The binder covers a patch of the PpiC domain of foldase protein PrsA 1, from Streptococcus pyogenes. The patch consists mainly of two strands and the loop between them, where aliphatic and aromatic side chains lie among polar ones. Nearby helices add acidic residues.

Target sequence: TPTMAVEMITLDNDETAKSVLEELKAEGADFTAIAKEKTTTPEKKVTYKFDSGAINVPTDVVKAASSLNEGGISDVISVLDPTSYQKKFYIVKVTK

Starting design, a helical minibinder of 63 residues: NNLSYKMAEEVFEELLSPTEKKEGYEFLDEKGDKLSEQQMRNILNMIKKDGFSEFMELYRKAQ

Predicted starting complex, target first:
């Protein structure tokens, strides 16, 4: 299976994640622009590739992305961060 | 794995009975090291806020 490319928004709370998802549903929404504005990742990293080295992307995000067509946007994905044991929230779009 | 799930369940039960302390609870990270005090507080806070079942589902998926 070819390597999958995504853009991913990482968020720290449920309320913000739901608001961002609603913003993304608006007609003409620019996922990349919203992702860069909203993501909490260091240096505003939003682009990821799923191959054997995709260790910084949670398994549930990979699973959600795998069920989408190119351009598809996921619902909010809740994941327990295995280092801090705090919830992190993700929204992903398949770009490849 | 089953051991990590059982230890998380014991943490929840300790929250319900704060005056009783049995053999020390240990949640181990993926390297087998004991969790920090802050990591344990985050788990307990999540259980209190979202419930044991929600925590365990997320914990199992994070394995």
């Amino acid at each position: 299976t070819p390597t999958m490319a995504v853009e991913m928004i990482t968020l720290d709370n449920d309320e913000t994640a739901k608001s961002v998802l609603e913003e993304l549903k608006a007609e003409g929404a620019d996922f990349t622009a919203i992702a860069k504005e909203k993501t909490t990742t260091p240096e505003k990293k939003v682009t990821y590739k799923f191959d054997s080295g995709a260790i910084n992307v949670p398994t549930d995000v990979v699973k959600a992305a795998s069920s989408l067509n190119e351009g598809g946007i996921s619902d909010v994905i809740s994941v327990l961060d295995p280092t801090s044991y705090q919830k992190k929230f993700y929204i992903v779009k398949v770009t490849k | 794995n089953n051991l990590s799930y059982k230890m998380a369940e014991e943490v929840f039960e300790e929250l319900l009975s704060p005056t009783e302390k049995k053999e020390g609870y240990e949640f181990l990270d993926e390297k087998g090291d004991k969790l920090s005090e802050q990591q344990m507080r985050n788990i307990l806070n999540m259980i209190k806020k979202d419930g044991f079942s929600e925590f365990m589902e997320l914990y199992r998926k994070a394995q």

On the target, the strands and loop run from Ser78 to Phe89, and the acidic residues are Asp14, Glu15 and Asp60. Every structure and binding outcome described here is computed, and none has been measured. Each mutant is made from the running best and compared with it, beginning with the starting design, which has no reliable placement on the target. Replacements are always in the binder.

## Mutant 1: Leu35 to Ile

Leu35 lies in a binder loop and has no assignable contacts in the starting design. With Ile, predicted binding is essentially unchanged, and the replacement is not kept. The binder's position remains uncertain, so the comparison says little about this side chain.

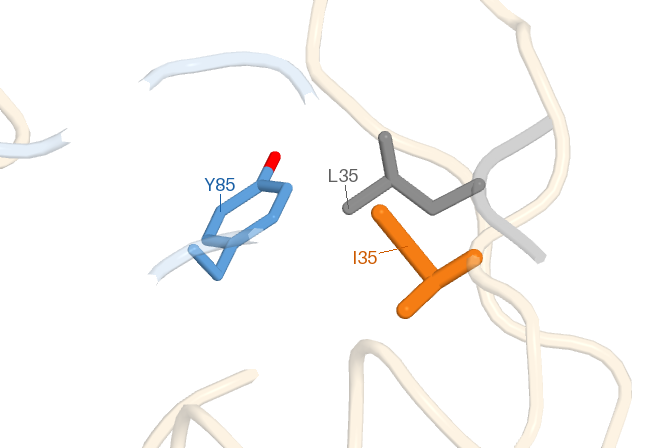
Leu35 to Ile beside target Tyr85, with the old side chain in gray, the new one in orange and the target in blue. Throughout, dashed lines are the polar contacts of just the one model drawn; a bond that most other predictions lack is treated as absent in the text.

## Mutant 2: Met46 to Phe

Met46, in helix 3, likewise has no defined partners. Phe improves predicted binding, and this mutant becomes the running best. The binder now takes a definite position, with Phe46 against target Leu80 and Lys87. A rigid ring probably fits the leucine and the lysine's hydrocarbon stem better than flexible methionine does.

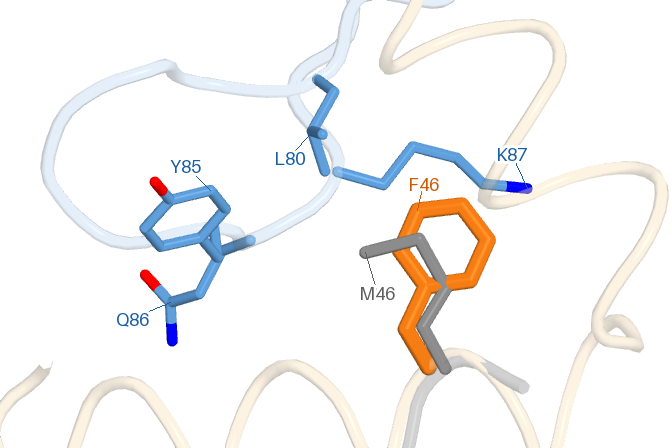
Met46 to Phe, with target Leu80, Tyr85, Gln86 and Lys87.

## Mutant 3: Lys61 to Arg

Lys61, in helix 4, forms a salt bridge with target Asp60. Arg leaves predicted binding about the same, so the running best retains Lys. Arg61 makes the same bridge, suggesting that either positive group serves.

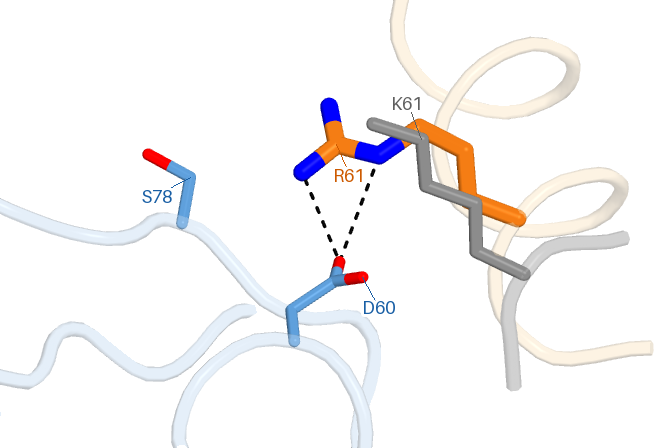
Lys61 to Arg, with target Asp60 and Ser78.

## Mutant 4: Asp29 to Asn

Asp29, in helix 2, only grazes target Tyr85. Predicted binding is stronger with Asn, which is carried forward. Asn29 has no persistent partner on the target, so the contacts do not explain the gain from removing this charge.

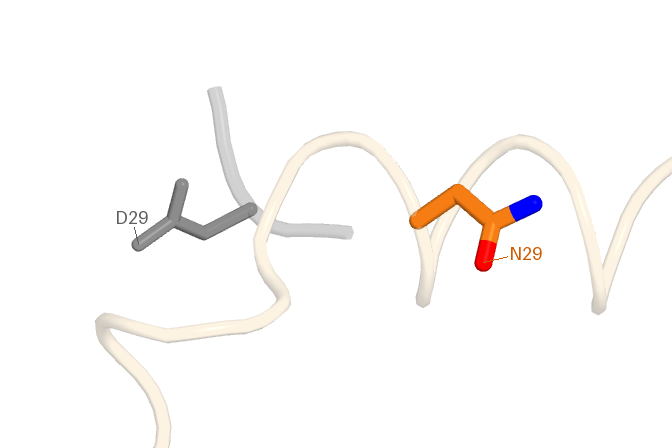
Asp29 to Asn, with the old binder laid onto the new pose and no target residue near enough to draw.

## Mutant 5: Phe46 to Tyr, Phe55 to Ile, Leu58 to Trp

Phe46 rests on target Leu80 and Lys87. In helix 4, Phe55 meets target Leu80 and Tyr85, while Leu58 covers target Ser78, Val79 and Lys87. With all three replaced, the modelled interface deteriorates sharply, and the mutant is discarded. The binder can no longer be placed reliably. An added hydroxyl, a lost ring or a bulky indole could each upset close packing, but their effects cannot be separated here.

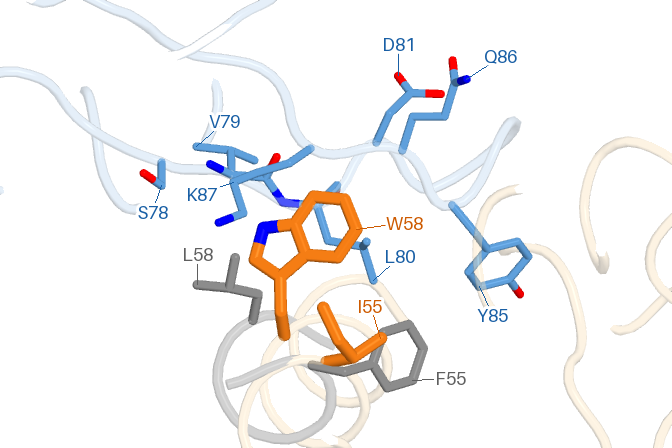
Leu58 to Trp and Phe55 to Ile, laid onto the earlier pose, with target Ser78 to Asp81 and Tyr85 to Lys87.

## Mutant 6: Lys61 to Tyr

Lys61, the partner of target Asp60, now gives way to an aromatic residue. Predicted binding is reduced, and Lys stays. Tyr61 makes only glancing contact with the aspartate, so the likely cost is the charge pairing that Lys and Arg both supply.

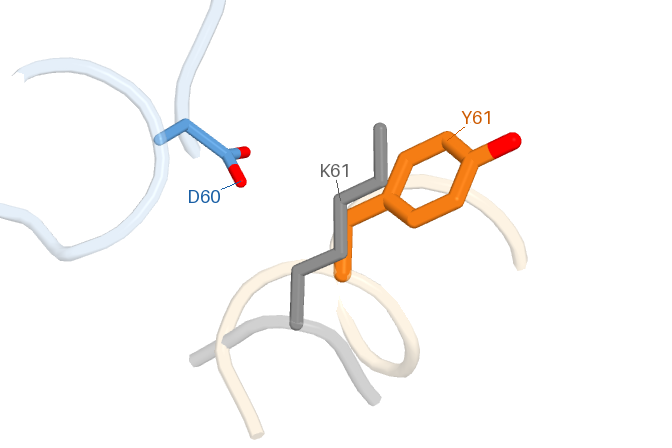
Lys61 to Tyr, with target Asp60.

## Mutant 7: Asn42 to Gly

Asn42, in helix 3, hydrogen-bonds to the backbone of target Ser84 and lies against target Gln86. Predicted binding is much weaker with Gly, which is rejected. The complex loses its defined arrangement. Glycine removes the bonding amide and also tends to destabilize helices, and either effect could contribute.

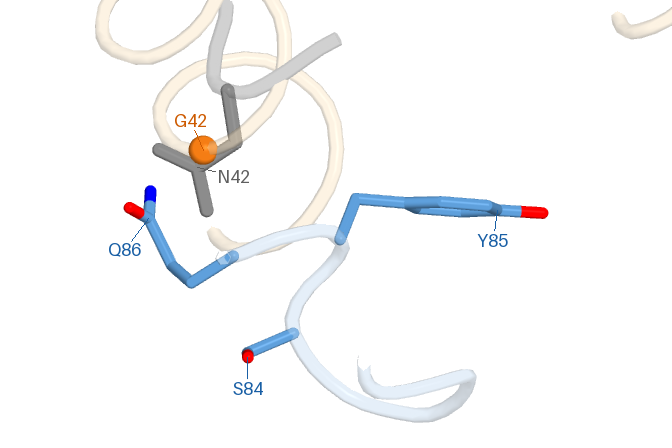
Asn42 to Gly, with target Ser84, Tyr85 and Gln86.

## Mutant 8: Phe55 to Leu

Phe55 spans target Leu80 and Tyr85. Replacing it with Leu greatly reduces predicted binding, and the running best stands. Leu55 still reaches target Leu80 but loses the tyrosine. Hydrophobic character alone seems insufficient here, where the reach and flat face of a ring probably matter.

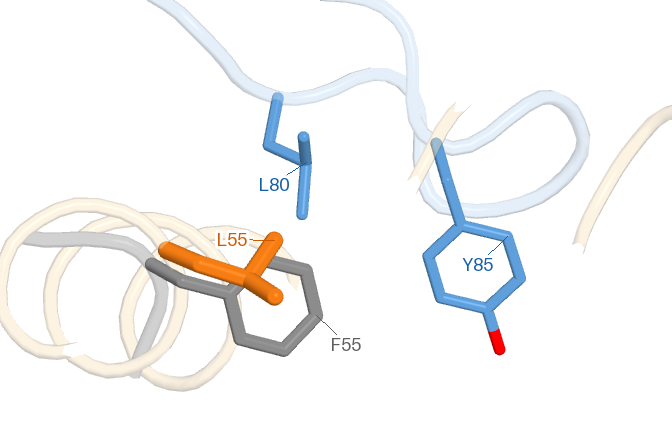
Phe55 to Leu, with target Leu80 and Tyr85.

## Mutant 9: Ala62 to Tyr

Ala62, near the end of helix 4, just brushes target Leu80. The modelled interface deteriorates with Tyr, so Ala is retained. Tyr62 nevertheless gains a hydrogen bond to target Asp60 and leans on target Val79. These contacts do not account for the loss, although the ring might disturb the neighbouring salt bridge from binder Lys61.

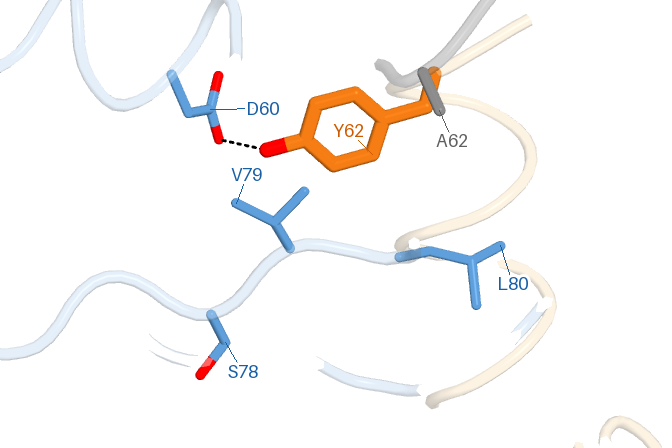
Ala62 to Tyr, with target Asp60, Ser78, Val79 and Leu80.

## Mutant 10: Lys31 to Met

Lys31, in helix 2, has marginal contact with target Tyr85. Met gives stronger predicted binding and joins the running best. Its contact with the tyrosine is just as slight, leaving the cause unclear. An uncharged side chain may be easier to accommodate beside a largely nonpolar contact area.

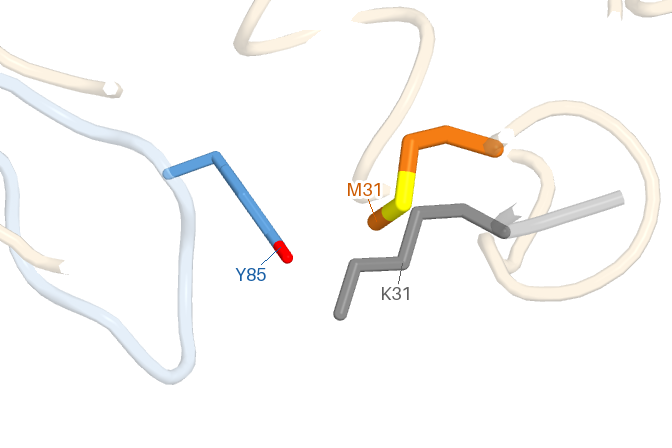
Lys31 to Met, with target Tyr85.

## Mutant 11: Asp50 to Tyr, Glu54 to Asp, Lys61 to Arg

Asp50 in helix 3 and Glu54 in helix 4 both form salt bridges with target Lys87, while Lys61 pairs with target Asp60. The modelled interface improves, and all three replacements are carried forward. Asp54 and Arg61 preserve their bridges, and Tyr50 lies against target Asp14, Lys87 and Phe89. Trading a second charge pair with the lysine for broader packing is a plausible reason, though no replacement can be credited alone.

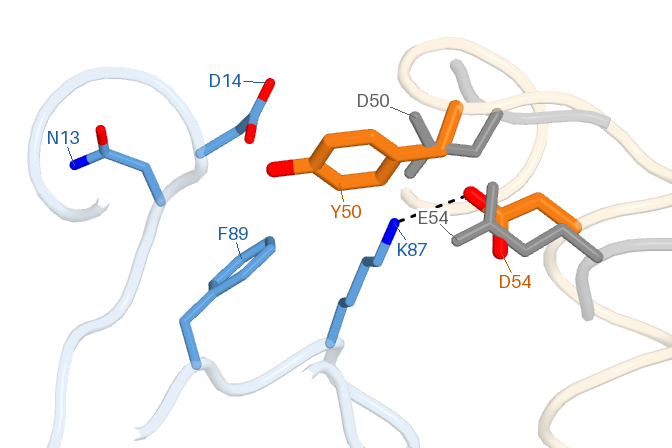
Asp50 to Tyr and Glu54 to Asp, with target Asn13, Asp14, Lys87 and Phe89.

## Mutant 12: Leu35 to Val

In the running best, loop residue Leu35 sits against target Tyr85. Predicted binding is practically unchanged with Val, and Leu remains. Val35 touches the same ring, so a smaller aliphatic group appears adequate.

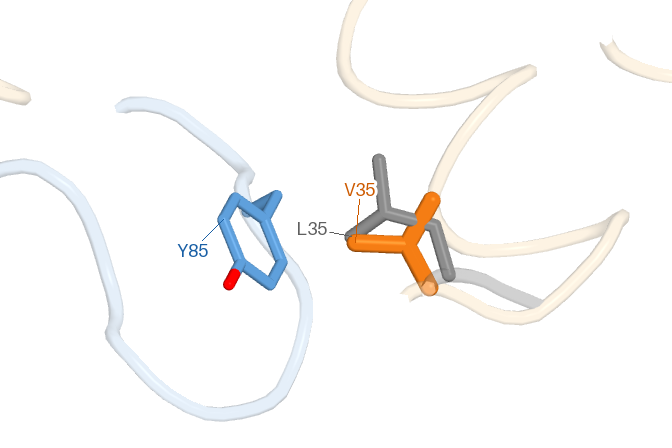
Leu35 to Val, with target Tyr85.

## Mutant 13: Tyr50 to Val

Tyr50 contacts target Asp14, Lys87 and Phe89. Val makes predicted binding far weaker and is not adopted. No dependable binding geometry remains. Valine offers neither the broad ring of Tyr nor the charge of the earlier Asp, and its branching suits helices poorly, which together may explain the loss.

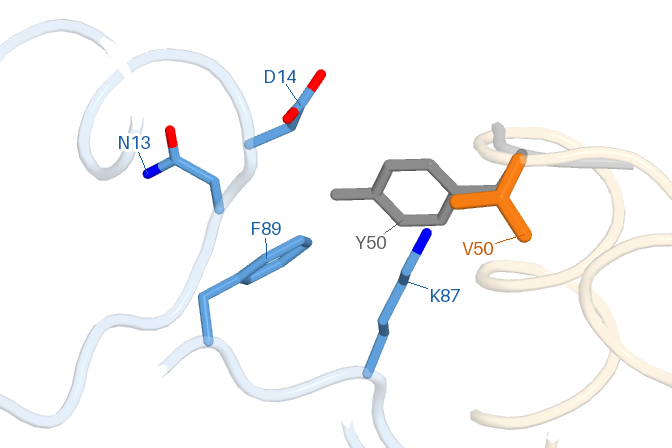
Tyr50 to Val, laid onto the earlier pose, with target Asn13, Asp14, Lys87 and Phe89.

## Mutant 14: Gln39 to Arg

Gln39, in helix 3, hydrogen-bonds to the backbone of target Thr83 and rests on target Tyr85. With Arg the modelled interface deteriorates severely, and Gln is kept. The binder's placement becomes uncertain. Arginine can donate hydrogen bonds, but its longer, charged side chain probably cannot reproduce the amide's fit against the target loop.

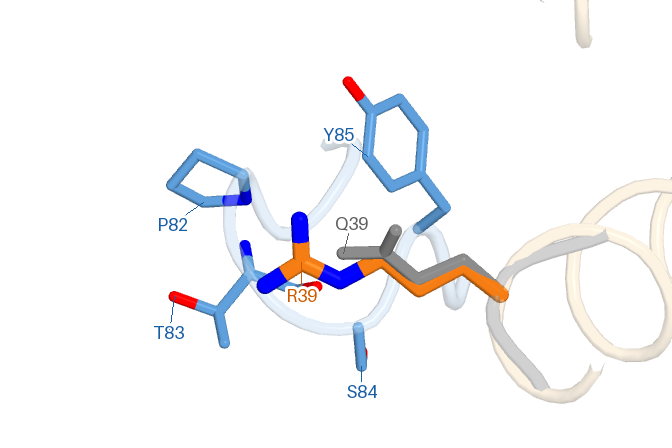
Gln39 to Arg, laid onto the earlier pose, with target Pro82, Thr83, Ser84 and Tyr85.

## Mutant 15: Lys21 to Arg, Tyr50 to Asp, Arg61 to Lys

Lys21, in helix 2, has no lasting target contact. Tyr50 meets target Asp14, Lys87 and Phe89, and Arg61 pairs with target Asp60. Predicted binding is reduced, and the combination is dropped. Arg21 finds no regular partner, Lys61 keeps the salt bridge, and Asp50 pairs with target Lys87 again. Since Lys and Arg were interchangeable at position 61 earlier, the lost tyrosine packing is the likeliest cause, although it is not isolated.

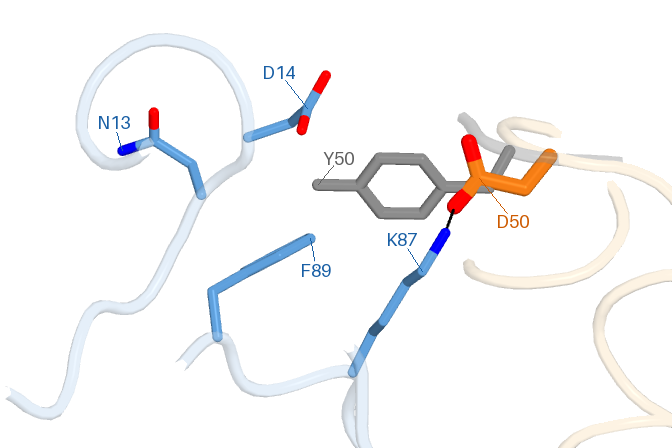
Tyr50 to Asp, with target Asn13, Asp14, Lys87 and Phe89.

## Mutant 16: Gln39 to Met

Gln39, which engages the target's Thr83 backbone and Tyr85, is exchanged for a nonpolar residue of similar length. Predicted binding is greatly reduced, and the running best stands. The binder again lacks a settled position. Taken with the Arg result, this suggests that the site needs hydrogen bonding and suitable size together.

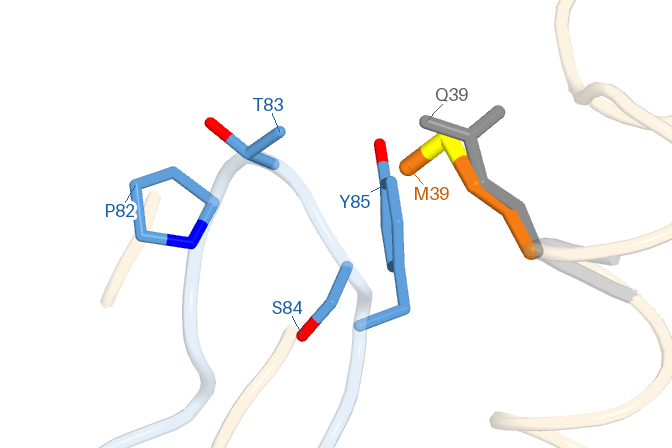
Gln39 to Met, laid onto the earlier pose, with target Pro82, Thr83, Ser84 and Tyr85.

## The resulting design and the target's preferences

The best design overall is mutant 11, whose predicted binding is far stronger than the starting design's and whose interface is modelled with confidence. It carries Asp29 to Asn, Lys31 to Met, Met46 to Phe, Asp50 to Tyr, Glu54 to Asp and Lys61 to Arg.

Final sequence: NNLSYKMAEEVFEELLSPTEKKEGYEFLNEMGDKLSEQQMRNILNFIKKYGFSDFMELYRRAQ

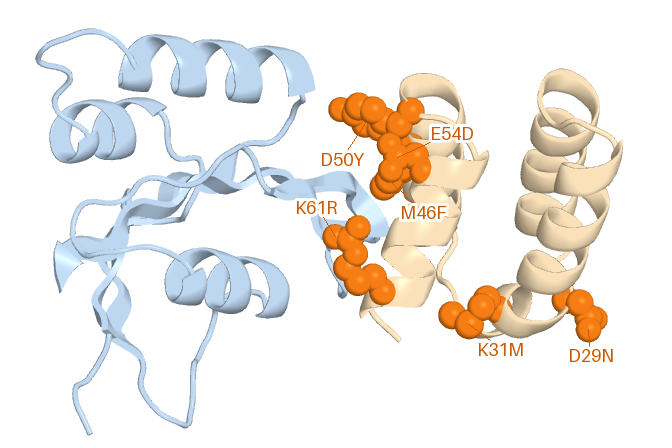
The final complex, with the target in pale blue, the binder in pale orange and side chains that differ from the start as orange spheres.

The predictions favor a binder whose helices 3 and 4 lay an aromatic-rich face across the target's strands. Phe46 covers target Leu80 and Lys87, Phe55 meets target Leu80, and Tyr50 extends the contact to target Asp14 and Phe89. Binder Ile43, Leu58 and Tyr59 complete this face, though none was varied alone. Either Leu or Val at binder position 35 serves against target Tyr85.

Around this core, the predictions favor amides at binder positions 39 and 42, where Gln and Asn bond to the target loop's backbone. Charges are complementary, with Lys or Arg at 61 facing target Asp60, an acid at 54 facing target Lys87, and the untested Lys49 facing target Glu15. Neutral Asn29 and Met31 are preferred at the binder's periphery, for uncertain reasons. The changes to avoid, by these predictions, are removing either backbone-binding amide, exchanging the rings at 50 or 55 for smaller aliphatic groups, losing the positive charge at 61, and placing a bulky tyrosine at 62.